The binder covers a largely helical surface of its target, a MarR family winged helix-turn-helix transcriptional regulator from Actinomycetes. This surface combines nonpolar patches with several arginines and acidic side chains. The binder is a 94-residue minibinder with four helices. Every structure and binding effect described here comes from computation, and none has been measured.

Target sequence: MVMILQARALEAKVEAGLRSIDLSLRRLGLMGHLQREPGISFSALARRAGIKVQSLHPIVDAMIADGYANAEGGVGQGRAAIIRLTDRGVEALDRANALIAEFDSSEFANEERAELGVALRRIGEVWLQERLAGTKSADT

Starting binder sequence: SDSDSEEELEEAAQELFREMRRRAEENGGSERGFELVDRFQDLFHVFFNNPRSFQSVFPFAMLGVLLEFAINVPGFSLRDILRFFQSILDFLFN

Predicted structure:
Amino acid sequence: MVMILQARALEAKVEAGLRSIDLSLRRLGLMGHLQREPGISFSALARRAGIKVQSLHPIVDAMIADGYANAEGGVGQGRAAIIRLTDRGVEALDRANALIAEFDSSEFANEERAELGVALRRIGEVWLQERLAGTKSADT
Amino acid sequence: SDSDSEEELEEAAQELFREMRRRAEENGGSERGFELVDRFQDLFHVFFNNPRSFQSVFPFAMLGVLLEFAINVPGFSLRDILRFFQSILDFLFN
Repeated sequence: MVMILQARALEAKVEAGLRSIDLSLRRLGLMGHLQREPGISFSALARRAGIKVQSLHPIVDAMIADGYANAEGGVGQGRAAIIRLTDRGVEALDRANALIAEFDSSEFANEERAELGVALRRIGEVWLQERLAGTKSADT
Repeated sequence: SDSDSEEELEEAAQELFREMRRRAEENGGSERGFELVDRFQDLFHVFFNNPRSFQSVFPFAMLGVLLEFAINVPGFSLRDILRFFQSILDFLFN
């Protein structure tokens, strides 16, 4: 329970920081995909984000209106439209990534970050033990 | 290689998204469950696009959301959480 509350508080701080620069986790994730996969189609972006095309449309329209993205391509406005970050969009993405990286560094002091690393490894070890106890070739 | 473990991580996340939505639907269309899936997806996509810069906050936040989902949505197993985090650990540290 305490860990869930701590995680929720950190998530809220990240969202507040992004909101102060007119972004959200949803926008940041989509912008990250656009940067990693230049020339991704609208339908492919929706599939990558795990949302319906109809739900993606207003999000992309808002990013275009804010000057962060453009719709490009010879096929026009359909599912084949190509979405690309503008220079403003790239700059906003860089600011957001820097803000989060600073938050990651400052909120997790070296000792606390080491404890998180230990916790993540313990989760992996428990998972491995459960798989070995189940039906692994080692037959525990 | 890095490309193989990155692909495995994305596949693990997509499978987890589908399983979470299935469980939320099976529990009468759990509104809280769908909300938590959306939060998890948003966190994952940000993490996935820049994982080495976000090594602490996003894995911790994702774990918190998944544990909350398991508490609020009956039938969701700890095994699915552990499988996903094994994929994260493989990507980040192996």

Each step applies replacements to the baseline, meaning the best binder so far, which at first is the starting design.

Relative to the baseline, E10L/F58D weakens the predicted association with the target. Binder Glu10, in helix 1, gives up its salt bridge to target Arg48. In helix 3, binder Phe58 rests against target Leu25 and Ile100, whereas Asp58 finds no lasting partner. A carboxylate beside this nonpolar patch is probably costly, although the two replacements are not separated.

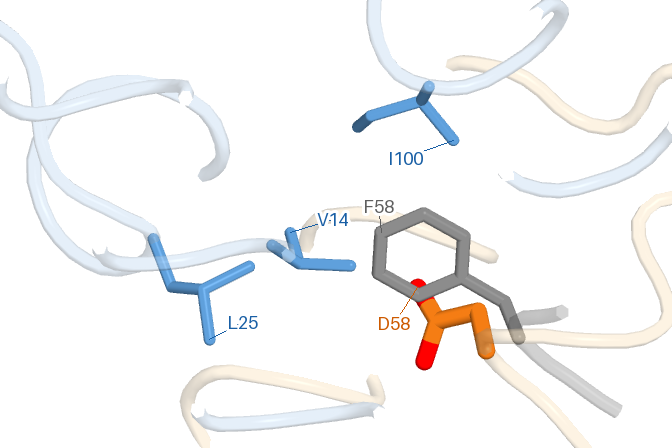
F58D near target Val14, Leu25 and Ile100, with the old side chain gray, the new one orange and target residues blue. The close-ups each come from a single predicted structure, whose polar contacts are dashed; the discussion ignores those that don't recur across predictions.

Next to the baseline, the N49G/F54M/F93T variant is predicted to bind worse. Binder Asn49, in helix 2, hydrogen-bonds to the backbone of target Gly29 and lies against Gly32, His33 and Arg36, contacts that glycine largely forfeits. In the binder loop, Met54 keeps target Ile100 but loses Asn97 and Ala101, and Thr93 in helix 4 drops a faint contact with target Arg121. Removing the Asn49 side chain is a plausible contributor.

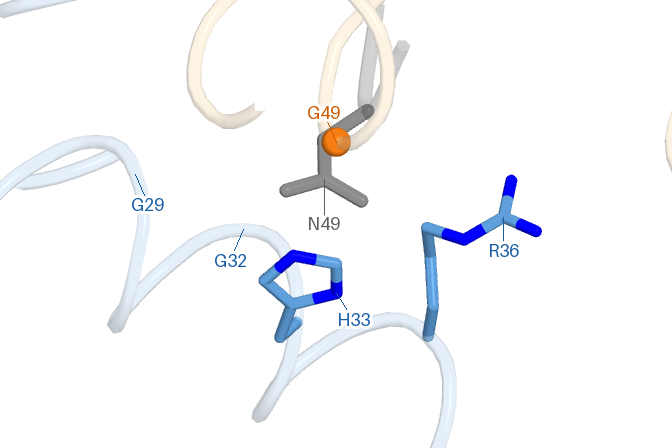
N49G with target Gly29, Gly32, His33 and Arg36.

In terms of modelled binding, the R39K/F60W/E68L variant is essentially unchanged. Binder Lys39 keeps the salt bridge to target Glu11, adds one to Glu15 and no longer crowds Arg8. Binder Trp60 occupies much the same nonpolar site as Phe60, while Leu68 loses the salt bridge to target Arg8. The electrostatic gains and losses may cancel.

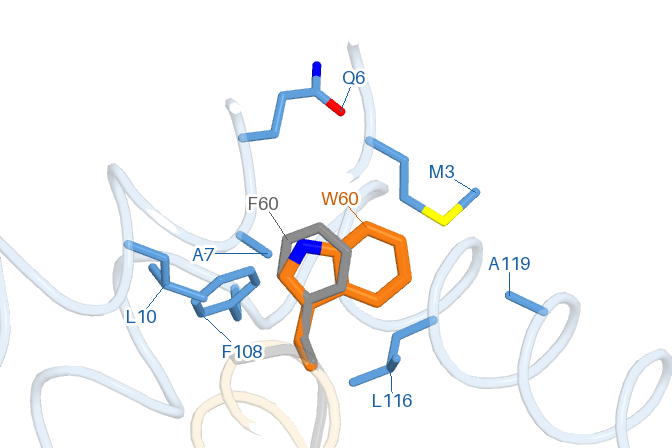
F60W among target Met3, Gln6, Ala7, Leu10, Phe108 and Leu116.

The computed outcome for F54P/F58T against the baseline is flat for binding. Binder Pro54 leaves the patch formed by target Asn97, Ile100 and Ala101, and binder Thr58 loses target Leu25 and Ile100. Both rings therefore appear dispensable in this combination. The earlier setback involving Asp58 may reflect its charge, or the accompanying E10L, more than the missing ring.

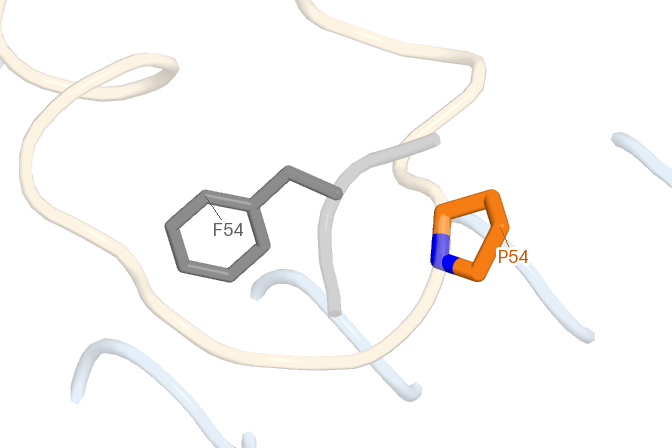
F54P, with the old binder laid onto the new pose and no target residue near enough to draw.

For V46M/N49K, the predicted binding verdict is strongly unfavorable. In the baseline, binder Val46 sits against target Leu25 and Leu28, and binder Asn49 lies one helical turn away, beside target Arg36. The variant cannot be placed reliably on the target, so its contacts are unknown. Crowding by methionine and repulsion between lysine and arginine are both possible causes.

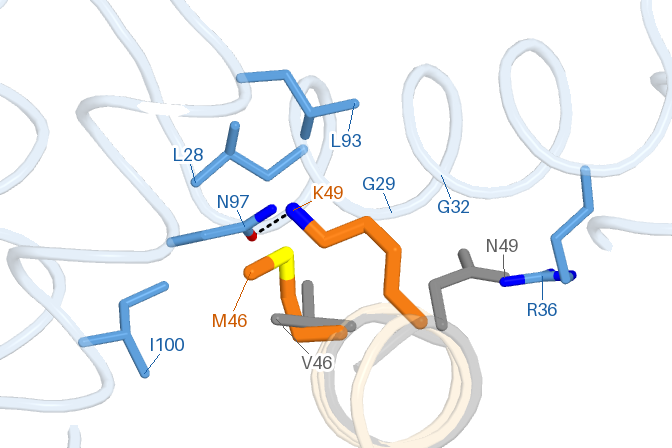
V46M/N49K near target Leu28, Gly29, Gly32, Arg36 and Ile100.

Introducing L63R/L89Q is expected to leave binding intact. Binder Leu63, in helix 3, contacts target Met3 and Ile123, whereas Arg63 lies along target Arg121 despite their like charges. Binder Leu89, in helix 4, only grazes the target, and Gln89 makes no persistent contact. Neither leucine seems essential.

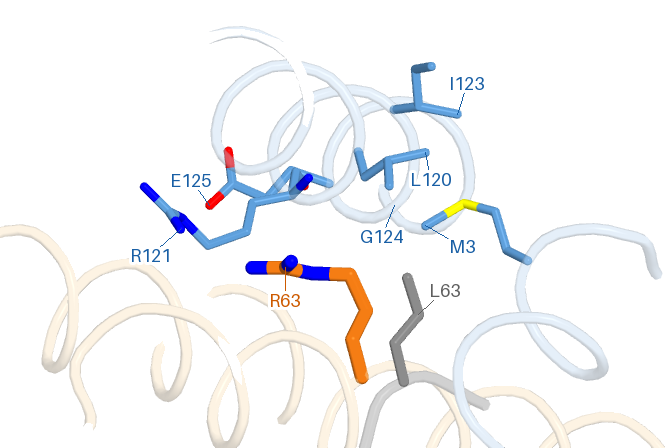
L63R with target Met3, Leu120, Arg121 and Ile123.

Relative to the baseline, E6S/V46M greatly weakens the modelled association. Binder Ser6 loses the helix 1 salt bridge to target Arg36. Binder Met46 retains target Leu25 and Leu28 and reaches Ile100, but its neighbors shift: binder Leu43 leaves target Leu25, and binder Asn49 moves its hydrogen bond from the backbone of target Gly29 to that of Leu28. Since V46M recurs in two large losses, the longer side chain probably disturbs the seating of helix 2.

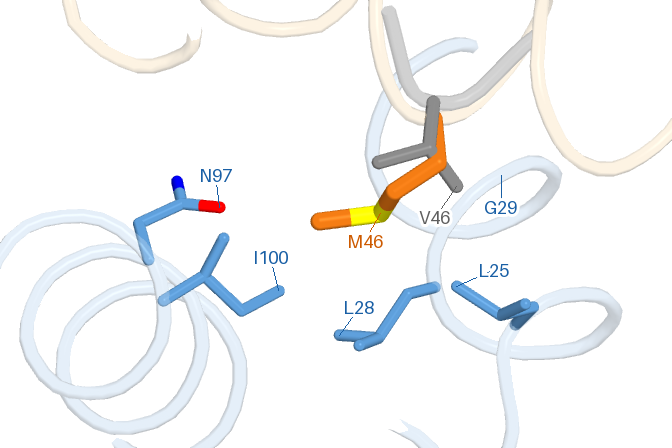
V46M with target Leu25, Leu28, Gly29, Asn97 and Ile100.

Next to the baseline, the Q14V/R21Q/D42E variant binds worse in the prediction. The helix 1 replacements remove only glancing contacts with target Arg48 and Gly50. In helix 2, binder Glu42 preserves the salt bridge of Asp42 to target Arg26, but its extra methylene brings the charge near target Glu15. It also meets target Leu25, which binder Leu43 loses. Repulsion and altered packing could both contribute.

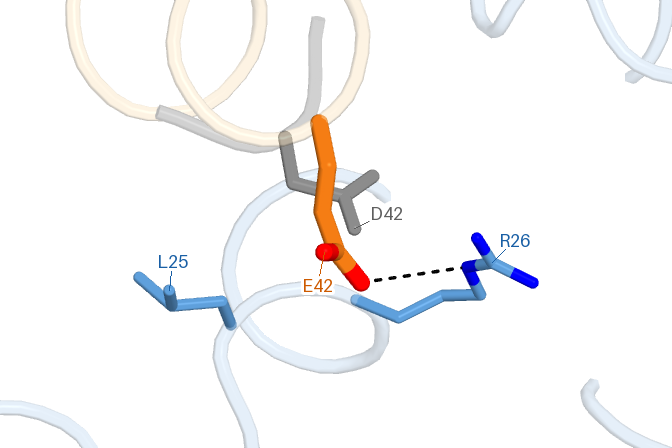
D42E beside target Leu25 and Arg26.

In terms of computed binding, the A61K/L89N variant is severely impaired. Binder Ala61, in helix 3, lightly contacts target Ala7 in the baseline, and the variant yields no dependable arrangement for comparison. Because position 89 has already accepted a polar amide, suspicion falls on Lys61, which may put a long, charged side chain where there is little room.

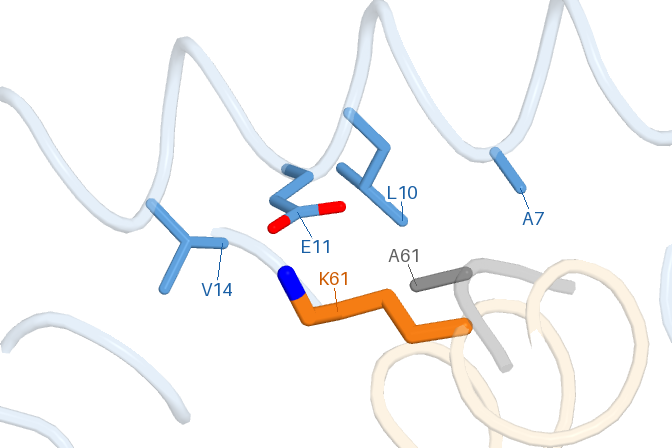
A61K near target Ala7, Leu10, Glu11 and Val14.

The computed outcome for R39E/V46Y is strongly negative for binding. Reversing the charge at binder position 39 exchanges its partners, so that target Arg8 now attracts it and Glu11 repels it. Binder Tyr46 keeps target Leu25 and Leu28, reaches Ile100 and hydrogen-bonds to Asn97, while binder Phe54 loses those last two residues. Bulk at position 46 is again a likely problem, despite the contacts it adds.

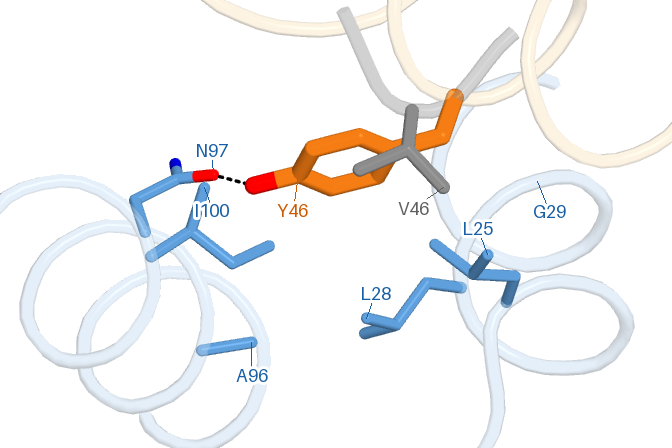
V46Y with target Leu25, Leu28, Asn97 and Ile100.

For L82M/F85A, the predicted binding verdict is neutral. In helix 4, binder Met82 keeps target Ile123 but loses Trp127, and the change from Phe85 to alanine trades target Leu120 for Ile123. Tolerance of so large a reduction in size suggests that this helix need not fit precisely.

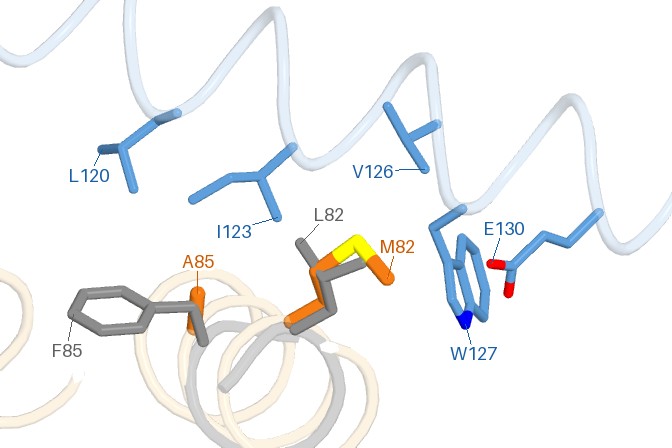
L82M/F85A with target Leu120, Ile123 and Trp127.

Introducing S56T/F60L/L89W is expected to leave binding about where it is. In the binder loop, Thr56 preserves the main-chain hydrogen bond to target Asp104. Binder Leu60 holds target Leu10, Phe108 and Leu116 but releases Met3, Gln6 and Ala7, while binder Trp89 gains contact with target Gly117 and Arg121. A smaller hydrophobic residue may suffice at position 60, or the other gains may compensate.

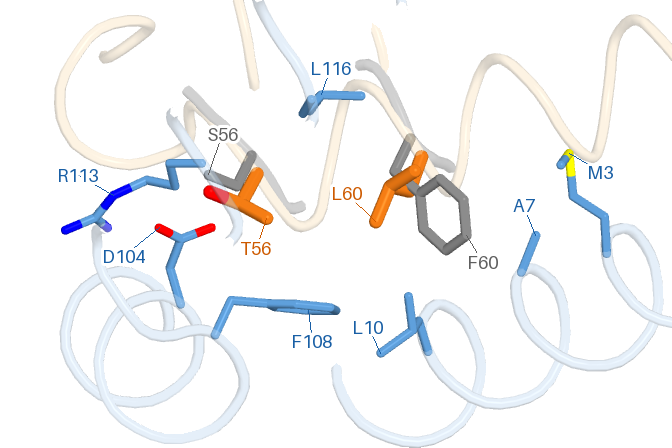
S56T/F60L with target Leu10, Asp104, Phe108, Arg113 and Leu116.

Relative to the baseline, E10R/S53R does not appreciably alter the predicted association. Binder Arg10 replaces the salt bridge to target Arg48 with a like charge near both Arg36 and Arg48. In the loop, binder Arg53 lies against target Asn97 and Ala101, where serine hardly reaches the surface. Either this offsets the loss or the Glu10 salt bridge contributes little.

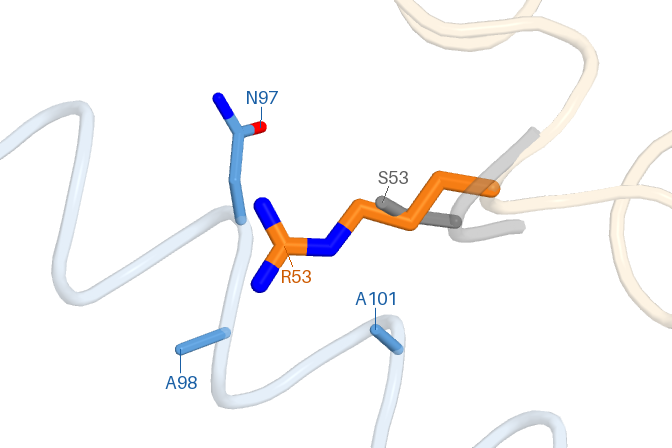
S53R beside target Asn97, Ala98 and Ala101.

Next to the baseline, the L67V/L82I variant is modelled to bind about equally well. Binder Val67, in helix 3, keeps target Ile4 and adds Met3. Binder Ile82 loses the contacts that leucine makes with target Ile123 and Trp127, which again suggests a secondary role for helix 4.

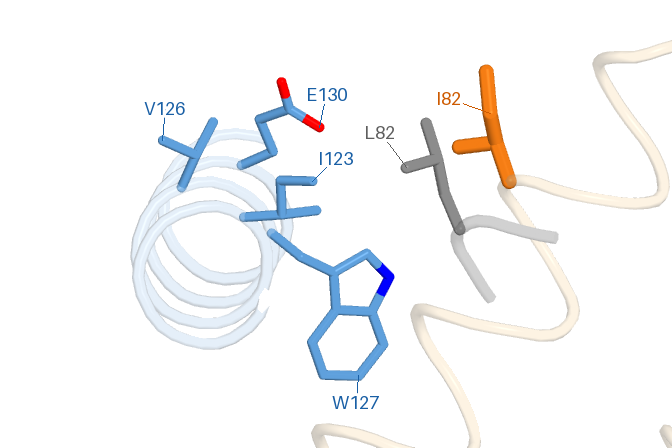
L82I near target Ile123, Val126, Trp127 and Glu130.

In terms of predicted binding, the E6F/N49Q/L82M variant is much the same. Binder Phe6 cannot form the salt bridge to target Arg36, although binder Phe48 now leans on that arginine. Binder Gln49 hydrogen-bonds to the target backbone at Leu28 instead of Gly29, and Met82 retains the partners of Leu82. An amide at position 49 may thus preserve a function that glycine cannot.

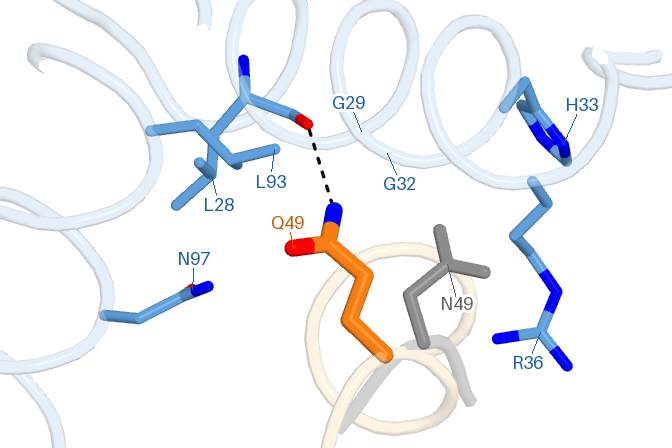
N49Q with target Leu28, Gly29, Gly32, His33 and Arg36.

The computed outcome for V46I/S53A/L63F is sharply negative for binding. Binder Ile46 meets target Leu25 and Leu28 just as valine does, Ala53 remains marginal, and Phe63 keeps target Met3 but loses Ile123. Binder Leu43 and Phe54 also lose target Glu11 and Ala101, respectively. These modest changes do not explain so large a drop. The earlier steps suggest that even one added carbon at position 46 is too much, but the other replacements cannot be excluded.

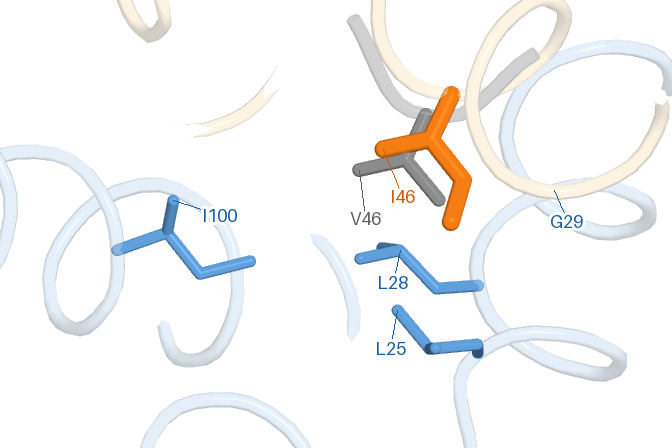
V46I with target Leu25, Leu28, Gly29 and Ile100.

For Q14N/L43Q, the predicted binding verdict is favorable, and this variant becomes the baseline. Binder Leu43, in helix 2, lies against target Leu25 and the charged Glu11, whereas Gln43 hydrogen-bonds to Glu11. Binder Val57 also gains target Leu10. Since Asn14 merely drops a faint contact with target Arg48, giving the carboxylate a polar partner is the likelier source of the gain.

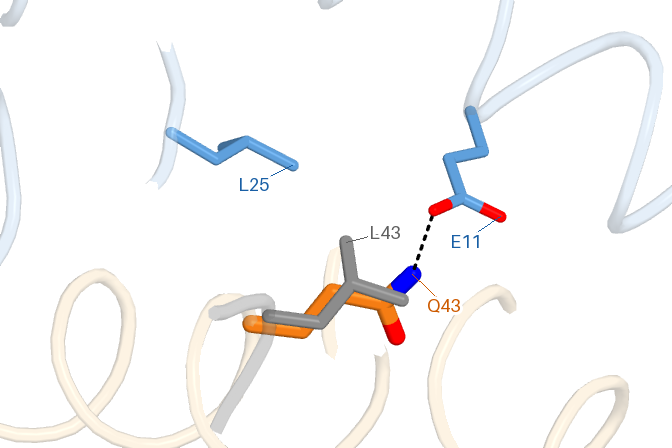
L43Q with target Glu11 and Leu25.

Introducing D38Y/I71R/L78Q is expected to leave binding level with the new baseline, which is retained. Before and after, binder position 38 only brushes target Arg26, position 71 skims target Ile4, and position 78 has no stable partner. Elsewhere, binder Arg79 gains target Trp127, while binder Glu6 and Asn49 lose target Arg36. The replaced positions appear peripheral.

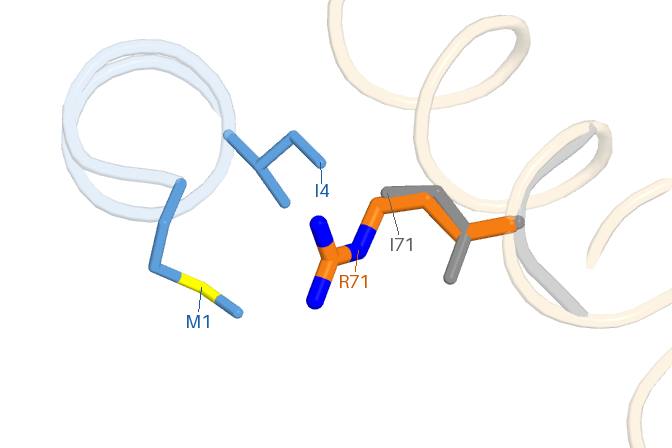
I71R near target Met1 and Ile4, with the old binder laid onto the new pose.

Relative to the baseline, H45N/V57I/F85L strengthens the predicted association, and all three replacements are kept. Binder Asn45 preserves the hydrogen bonds of histidine to target His33 and the Ala49 backbone, and also sits against target Gly29. At the start of helix 3, binder Ile57 keeps target Phe103 and the main-chain hydrogen bond to Asp104, while exchanging Leu10 for Val14 and Phe108. Binder Leu85 largely withdraws from target Leu120. A closer fit at position 45 or 57 could explain the gain, but neither is tested alone.

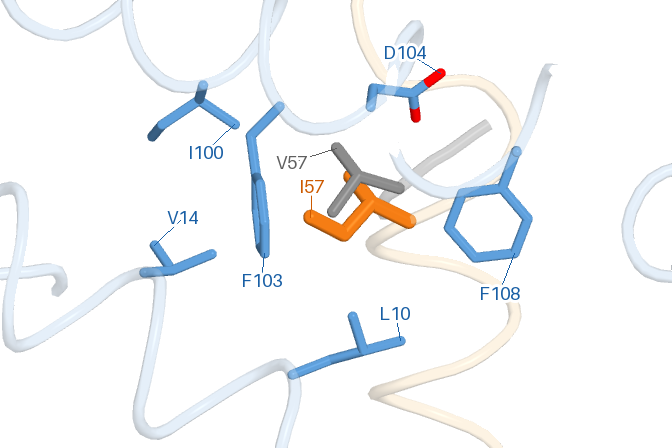
V57I among target Leu10, Val14, Ile100, Phe103, Asp104 and Phe108.

The best design overall carries Q14N/L43Q/H45N/V57I/F85L. It is predicted to bind better than the starting design, and its interface is modelled with confidence.

Final binder sequence: SDSDSEEELEEAANELFREMRRRAEENGGSERGFELVDRFQDQFNVFFNNPRSFQSIFPFAMLGVLLEFAINVPGFSLRDILRFLQSILDFLFN

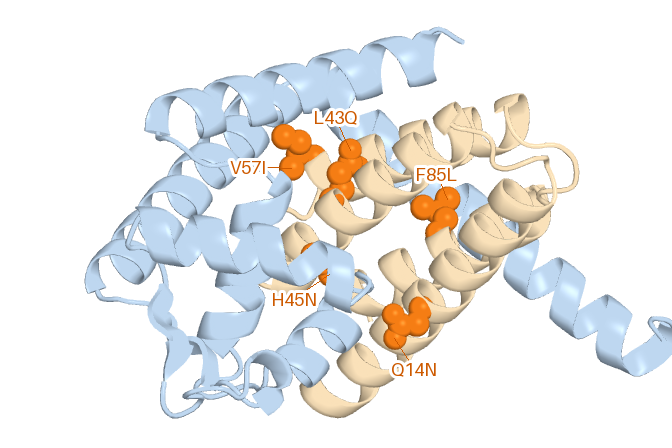
The final complex, with the target pale blue, the binder pale orange and the side chains that differ from the start as orange spheres.

The predictions favor an interface carried by binder helix 2, the following loop and the start of helix 3. Valine is preferred at position 46, against target Leu25 and Leu28: every variant with a larger residue there fares far worse, although each carries other replacements too. Around it, the favored binder residues are polar, with Asp42 at target Arg26, Gln43 at target Glu11, Asn45 at target His33, and an amide at position 49 reaching the target backbone. The binder main chain at positions 56 and 57 engages target Asp104, while Ile57 and a sizeable hydrophobic residue at position 60 cover the nonpolar surface around target Leu10, Val14, Phe103 and Phe108. The helix 1 salt bridges and much of the helix 4 packing appear more forgiving. With the caution that replacements are tested only in groups, the predictions argue against added bulk at binder position 46, lysine at 61, aspartate at 58, a longer acid at 42, and glycine or lysine at 49.